# Reading the interface of a minibinder against a DUF1617 family protein

The starting design is an 85-residue helical minibinder that rests against helices and a loop of its target, a DUF1617 family protein. All structures and outcomes here are computer predictions, with no experimental check.

Target sequence: MIEIKNSDLVKTRSFLYGLKLKPKLSRHRTKFIRLLDNKIEDLTNASNELIQQFAKKDNQGNPIVKDNLVEFDDINKRIQFEKEDRILFNEISKIDLSEYPLVKDAIKQSLNELDIVLEKEEAETYELLCNLFDVD

Starting design: SGLSPFKYSPDPSERFFGLFLIIMFFISFGTISKAVRDIIKEIYRRQPELIEEALHFVDNLYGKDSKKYKNVKKLLEEARKEVEQ

Modelled complex:
């Protein structure tokens, strides 16, 4: 069971997607990315449900976007949305690998064999992944 | 923050997360504003590879033959053409 914070899902995806891997490792990385993408869909659907609940809506029931922001009828609704959305993004997604027994070891091997210079957020994401997959 | 899909961020991971949220908002609600399209155009200018990754994400979820994929691809291609002008 891989337990990953929702706010870390997309950067994890991007890091793994960008790795250059030999075919066997790449196949298992691809399986894990599909599992990540299902969780990212769940997260973004839940966030859009919060937008639908709290945002100001047009005559068709669609959220109104003005000046790059979703509009709210008042500041209290915006604060409630931001609180609920923050809770959502701080929650943990659980990815079950029992049907894919080789994925964990393949990701662990891919992280151990990585031979690139890591900077800034790449280094933070690498550290996160090493912790998730038990890489020393 | 990666919590607001409608703001451009200098942080690459927040831009990528914002693009995913914009795409899913468009899939859910069928529209986006001009200001949101300007964010997509800025991503094309700075990190066009994120656009390819976002399409891969939509393909994984719904398949290349889906209306959702075709509509997202059209949206992104329209933004690309505006950048190239």
């Amino acid at each position: 069971m891989i337990e990953i914070k929702n706010s870390d899902l997309v950067k994890t995806r991007s890091f793994l997607y960008g790795l250059k891997l030999k075919p066997k490792l790449s196949r298992h990385r691809t399986k894990f990315i599909r599992l990540l993408d299902n969780k990212i869909e769940d997260l973004t659907n839940a966030s859009n449900e919060l937008i639908q609940q709290f945002a100001k809506k047009d005559n068709q029931g669609n959220p109104i976007v003005k000046d790059n922001l979703v509009e709210f009828d008042d500041i209290n609704k915006r604060i409630q949305f931001e609180k609920e959305d923050r809770i959502l993004f701080n929650e943990i997604s659980k990815i079950d690998l029992s049907e894919y027994p080789l994925v964990k070891d393949a990701i662990k091997q891919s992280l151990n064999e990585l031979d690139i210079v890591l900077e800034k957020e790449e280094a933070e994401t690498y550290e996160l992944l090493c912790n998730l997959f038990d890489v020393d | 923050s990666g919590l607001s899909p409608f703001k451009y961020s200098p942080d690459p991971s927040e831009r990528f997360f914002g693009l995913f949220l914009i795409i899913m908002f468009f899939i859910s609600f069928g529209t986006i504003s001009k200001a949101v399209r300007d964010i997509i155009k800025e991503i094309y200018r700075r990190q066009p590879e994120l656009i390819e990754e976002a399409l891969h994400f939509v393909d994984n979820l719904y398949g290349k033959d889906s209306k959702k994929y075709k509509n997202v691809k059209k949206l992104l291609e329209e933004a690309r053409k505006e950048v190239e002008q």

Binder helix 1 lays a largely hydrophobic face across the target, from F16 and F17 beside target V10 to F25 and F29 beside target P63. Helix 3 meets a more polar patch, including target R13, D37 and E41. The binder's N-terminal loop and helix 2 touch the target loop around V65 to V70. Each variant is compared with the parent, the best design so far.

## Along the target loop and central helix

Binder A35, in helix 2, rests against target N68. What does A35L do?

Result: A large predicted loss, with no reliable placement of the binder. Leucine may be too bulky this close to the target loop.

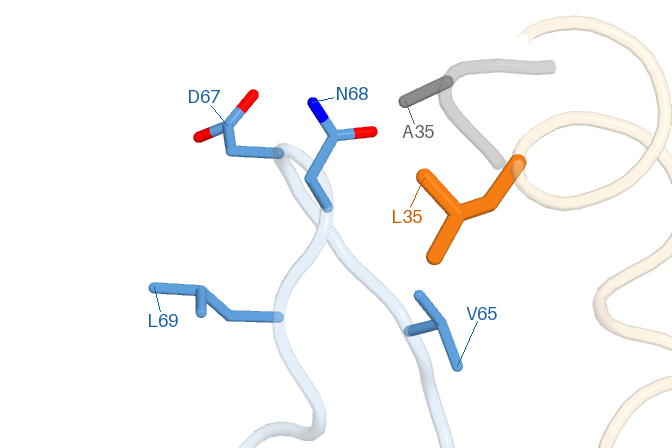
A35L near target V65, D67, N68 and L69, with the old side chain gray, the new one orange and target residues blue. Dashes in these pictures mark polar contacts in a single prediction; the text follows the consensus of the predictions, so the two can differ.

Binder F6, in the N-terminal loop, lies against target V65 and V70. How does F6S fare?

Result: The predicted loss is large, and the binding arrangement becomes uncertain. Small, polar serine probably cannot replace the ring's hydrophobic contact with the valines.

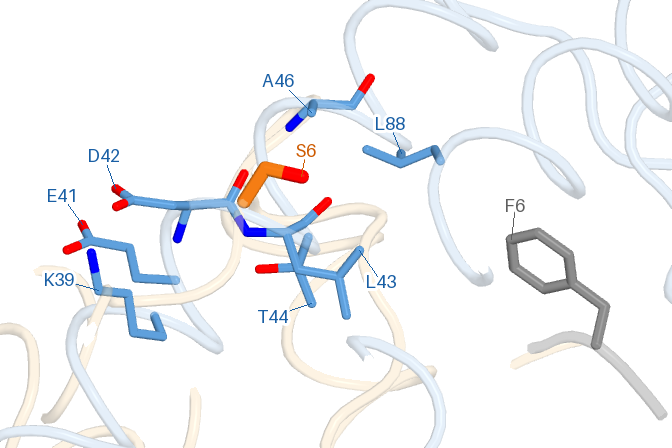
F6S, shown with target residues including E41, L43, T44 and L88.

In helix 1, binder F29 touches target N48, Q52 and P63. What follows from F29L?

Result: A large predicted loss, without a well-defined complex. Leucine is still hydrophobic, so this parent may depend on the ring's reach or flat shape.

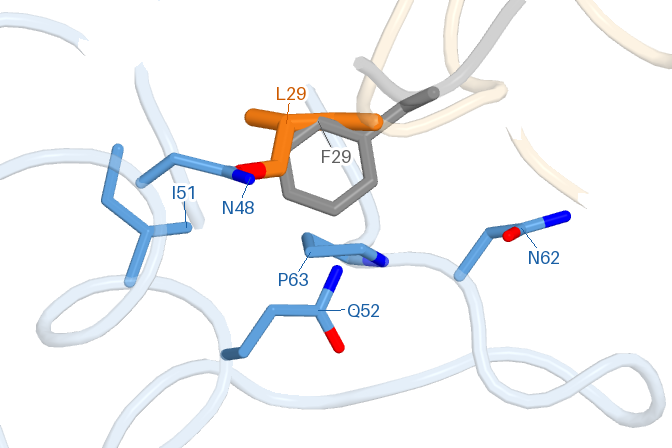
F29L beside target N48, I51, Q52 and P63.

Binder M24, also in helix 1, contacts target T44 while its backbone hydrogen-bonds to target N48. What is the effect of M24A?

Result: The variant suffers a large predicted loss and cannot be positioned reliably. Alanine retains the backbone groups, making lost side-chain packing the likelier cause.

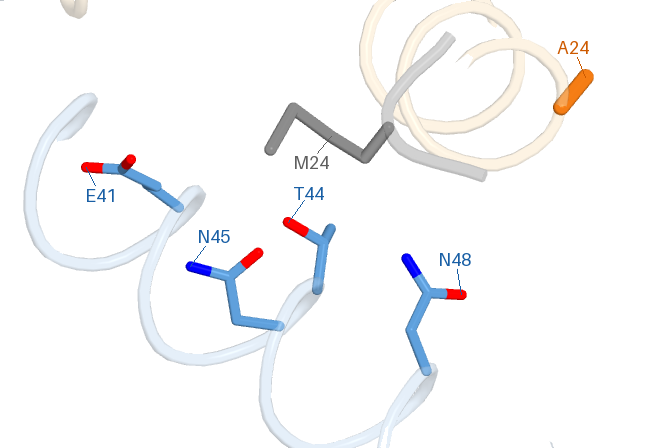
M24A near target E41, T44, N45 and N48.

## The binder's N-terminus and helix 3

Binder L3, in the N-terminal loop, makes no consistent target contact. How does L3M compare?

Result: A large predicted loss, leaving the binder's position unclear. The contacts do not explain it.

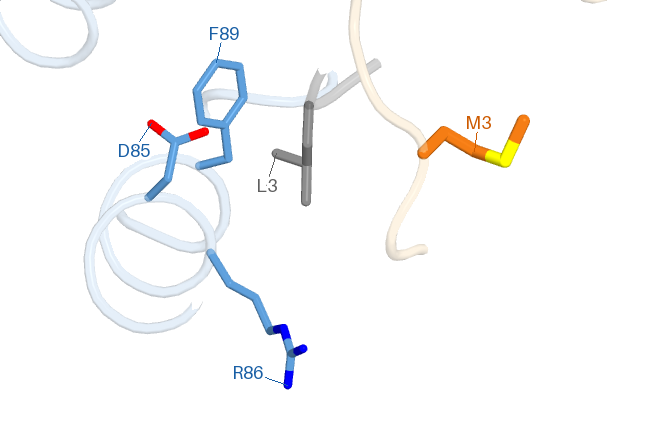
L3M with target D85, R86 and F89.

Binder F57, in helix 3, sits against target D37 and I40. What happens with F57Y?

Result: The change brings a large predicted loss and no dependable complex. The added hydroxyl may be hard to accommodate where the ring meets the target.

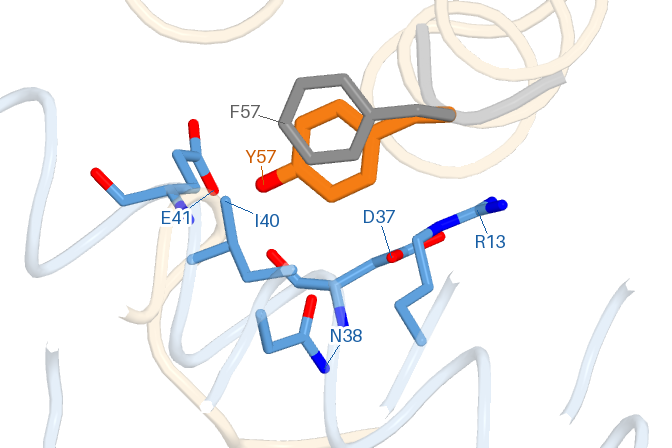
F57Y among target R13, D37, I40 and E41.

Back in the loop, where binder L3 lacks a steady target partner, what does L3A do?

Result: The predicted loss is large, with placement uncertain. Both methionine and alanine might alter the loop's preferred shape, but no target contact accounts for this.

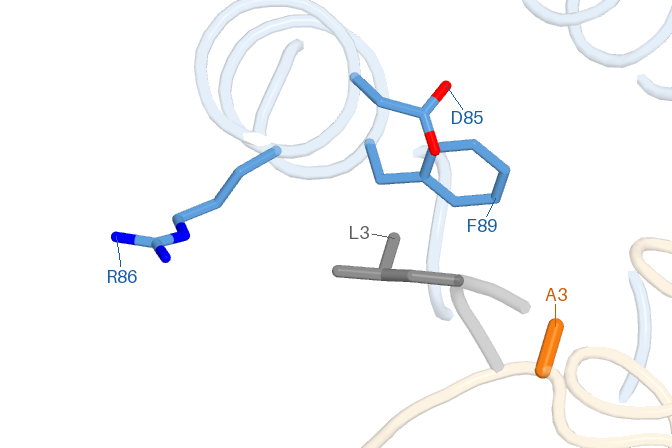
L3A with target D85, R86 and F89.

Binder Y62, in helix 3, leans on target E41 and hydrogen-bonds to it. What comes of Y62F?

Result: A large predicted loss, and no trustworthy binding arrangement. Only the hydroxyl is removed, suggesting that its bond to the carboxylate matters. The starting design remains the parent.

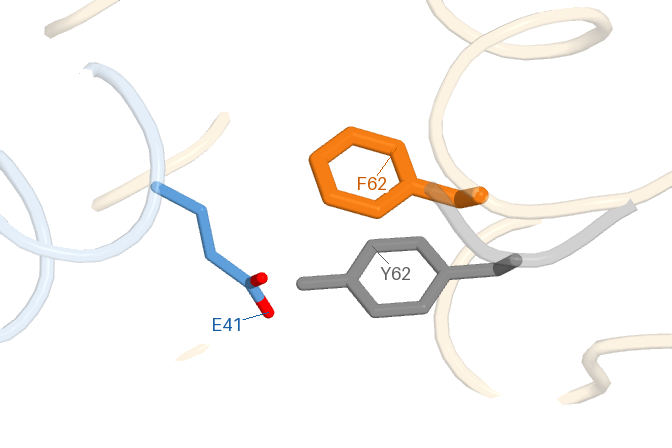
Y62F beside target E41.

## Helix 1 and the loop before it

Binder F16, early in helix 1, touches target V10 and S14. How does F16L fare?

Result: A large predicted gain, and this variant becomes the parent. L16 keeps the contact with target V10 and gives up S14. A smaller hydrophobic side chain may let the helix settle better, so touching more residues need not mean a better fit.

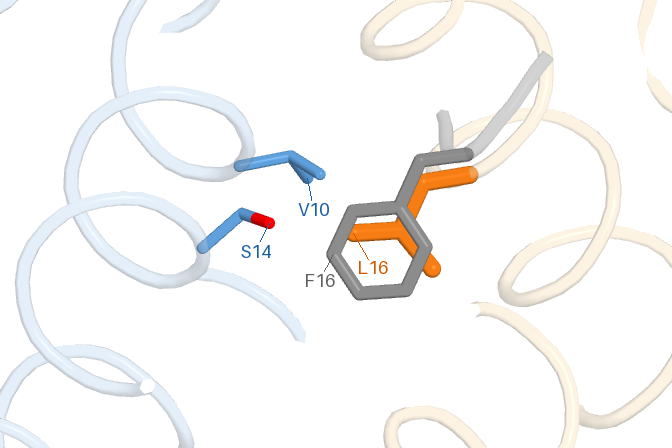
F16L beside target V10 and S14.

Midway along helix 1, binder L21 contacts target T44, with a backbone hydrogen bond to target N48. What does L21Y do?

Result: No appreciable predicted change, so L21 stays. Y21 hydrogen-bonds to target S47 and N48 and lies against S47 and I51. Elsewhere, binder S13 bonds to target E121 and binder F25 meets target I51, but binder F17 loses target L43. These shifts may offset one another.

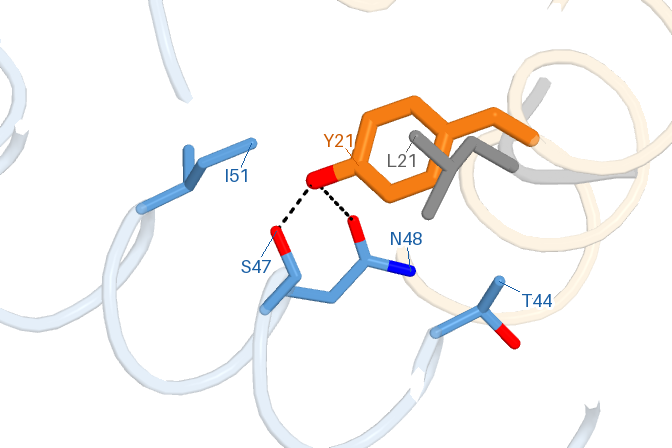
L21Y with target T44, S47, N48 and I51.

Binder S28, in helix 1, hydrogen-bonds to target N48 in the starting design but has no consistent contact in this parent. What is the effect of S28K?

Result: A predicted gain, carried forward alongside F16L. K28 lies against target N48 and forms a salt bridge with E49. Lysine's length and positive charge probably suit it to reaching this acidic residue.

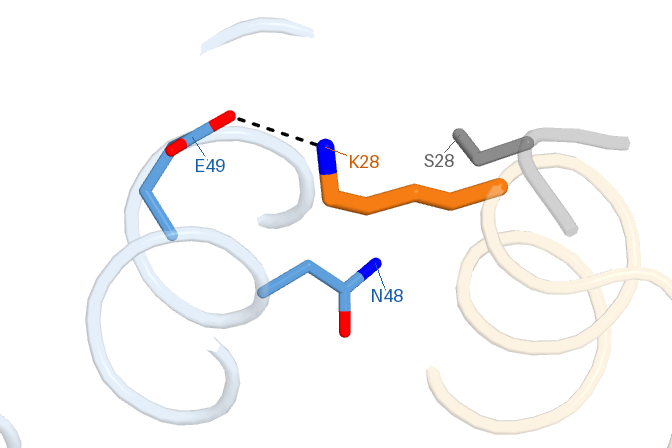
S28K beside target N48 and E49.

Binder loop residue D11 sits near target E121, and both are negatively charged. How does D11N compare?

Result: The prediction is about level, and the parent is kept. Neutral N11 only grazes target E121, while binder K7 gains contact with target L69 and binder S13 bonds to E121. The original repulsion may cost little in a flexible loop.

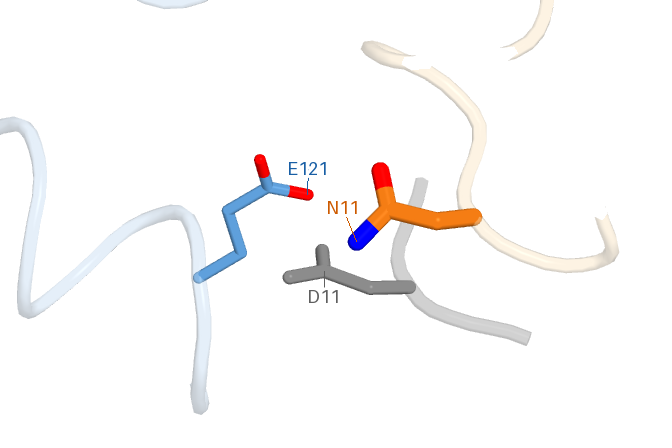
D11N near target E121.

Binder F25, in helix 1, nestles against target I51, P63 and V65. What happens with F25Y?

Result: Neither a predicted gain nor a loss, so F25 remains. Y25 contacts target N48, Q52 and P63 and hydrogen-bonds to N62, but binder K28 loses its salt bridge to target E49. One polar interaction appears to be traded for another.

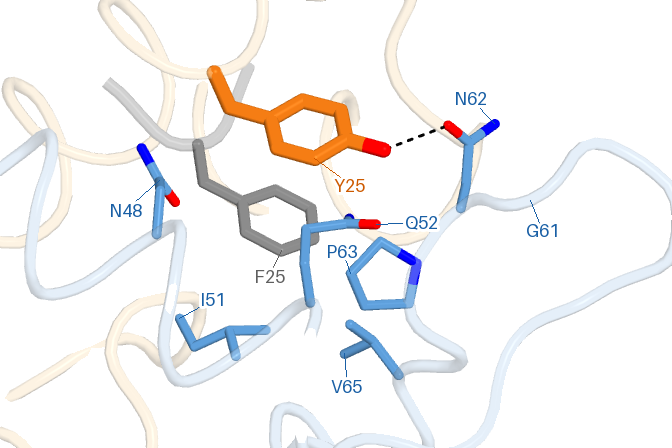
F25Y among target N48, I51, Q52, N62, P63 and V65.

Binder K28 touches target N48 and pairs with E49. What follows from K28V?

Result: A large predicted loss, and lysine is retained. V28 has no lasting target contact, while binder F17 and F20 lose target L43 and I40, respectively. Valine cannot form the salt bridge, and its beta-branched shape, less suited to helices, may also disturb how helix 1 sits.

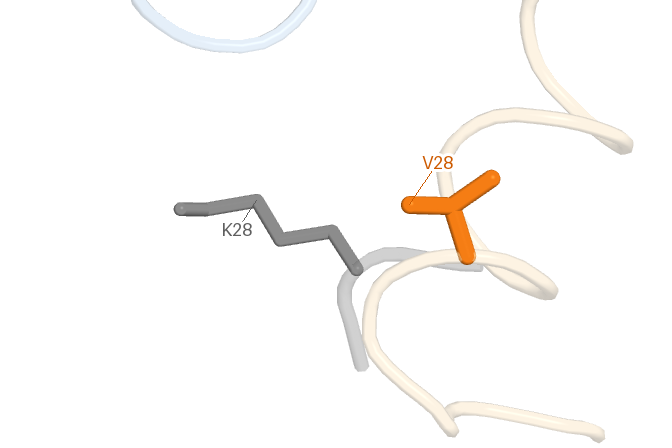
K28V, with no target residue close enough to be drawn.

## Around the rim of the interface

Binder I39, in helix 2, only brushes target N68. What does I39N do?

Result: Essentially no predicted change, and the parent stands. N39 hydrogen-bonds to target N68, but that bond may merely replace those the two amides would make with water.

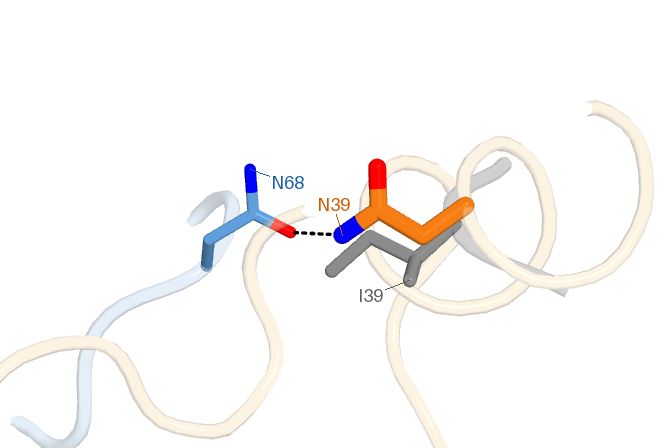
I39N beside target N68.

Binder S13, near the start of helix 1, contacts target K11. How does S13Y fare?

Result: It is predicted to do about as well as the parent and is not kept. Y13 spreads over target K11, S14, E121 and T125. Covering such polar surface probably offers little hydrophobic benefit.

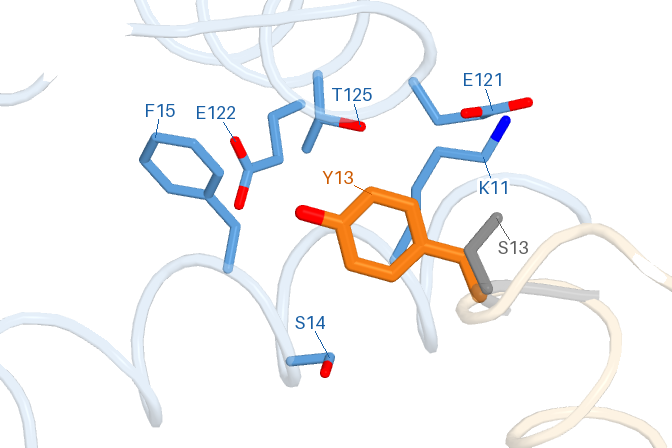
S13Y with target K11, S14, E121 and T125.

In the current parent, binder loop residue L3 rests against target E82. What is the effect of L3V?

Result: The prediction hardly moves, and L3 stays. V3 only skims target R78, F81, E82 and D85, suggesting that close packing here is dispensable. L3M and L3A come from a different parent, so their losses could reflect either those side chains or a more fragile starting interface.

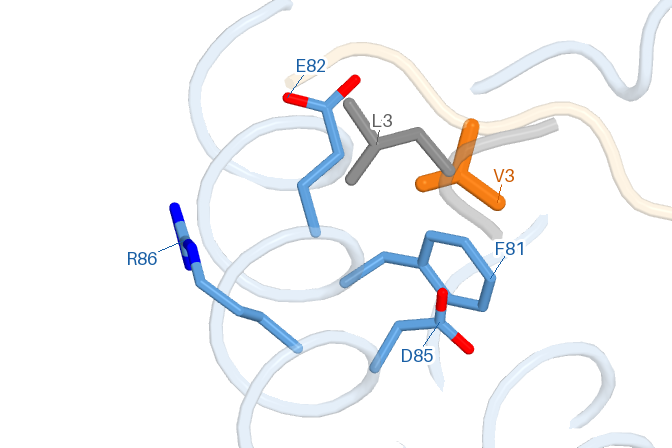
L3V near target F81, E82, D85 and R86.

Binder F29, in helix 1, still lies against target N48, Q52 and P63. What comes of F29K?

Result: No clear predicted gain or loss, leaving the parent in place. K29 lightly touches target Q52, Q60, G61 and N62, and binder K7 gains contact with target L69. The ring appears dispensable here. Better anchoring elsewhere may explain the contrast with F29L, although both the parent and the replacement differ.

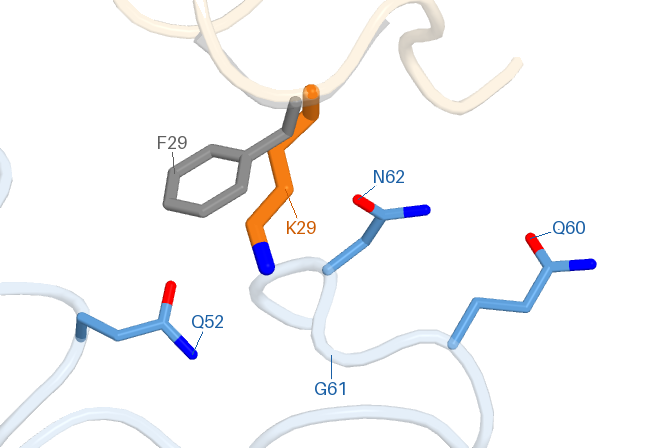
F29K near target Q52, Q60, G61 and N62.

## The whole interface

The best design overall is F16L/S28K, a large predicted gain over the start, with a confidently modelled interface.

Final sequence: SGLSPFKYSPDPSERLFGLFLIIMFFIKFGTISKAVRDIIKEIYRRQPELIEEALHFVDNLYGKDSKKYKNVKKLLEEARKEVEQ

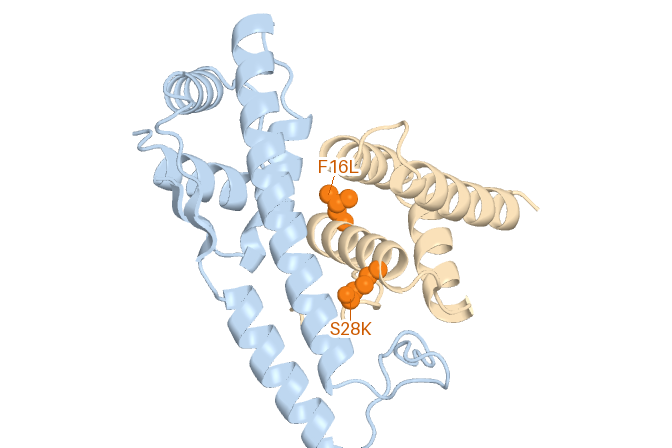
The final complex, with the target pale blue, the binder pale orange and the side chains changed by F16L/S28K as orange spheres.

The predictions favor a hydrophobic face on binder helix 1, where F17, F20, L21, M24 and F25 cover target V10, I40, L43, T44, I51, P63 and F89. The clearest preferences are for leucine over phenylalanine at binder position 16, beside target V10, and for a long, positive side chain at position 28, where lysine reaches target E49 and serine and valine do not.

On helix 3, binder E53, H56 and N60 make polar contacts with target R13 and D37, though no variant tests them. Judged in the starting design alone, the predictions also favor phenylalanine at binder positions 6 and 57, methionine's bulk at 24, a small residue at 35 and the tyrosine hydroxyl at 62. Positions 3 and 29 call for caution, since their outcomes vary with the replacement or the parent.

The predictions argue against valine at 28, crowding the target loop from 35 and stripping away the packing at 6 or 24. Extra hydrogen bonds or wider coverage from binder positions 13, 21, 25 and 39 bring no predicted gain, so a new contact is best weighed against whatever it displaces.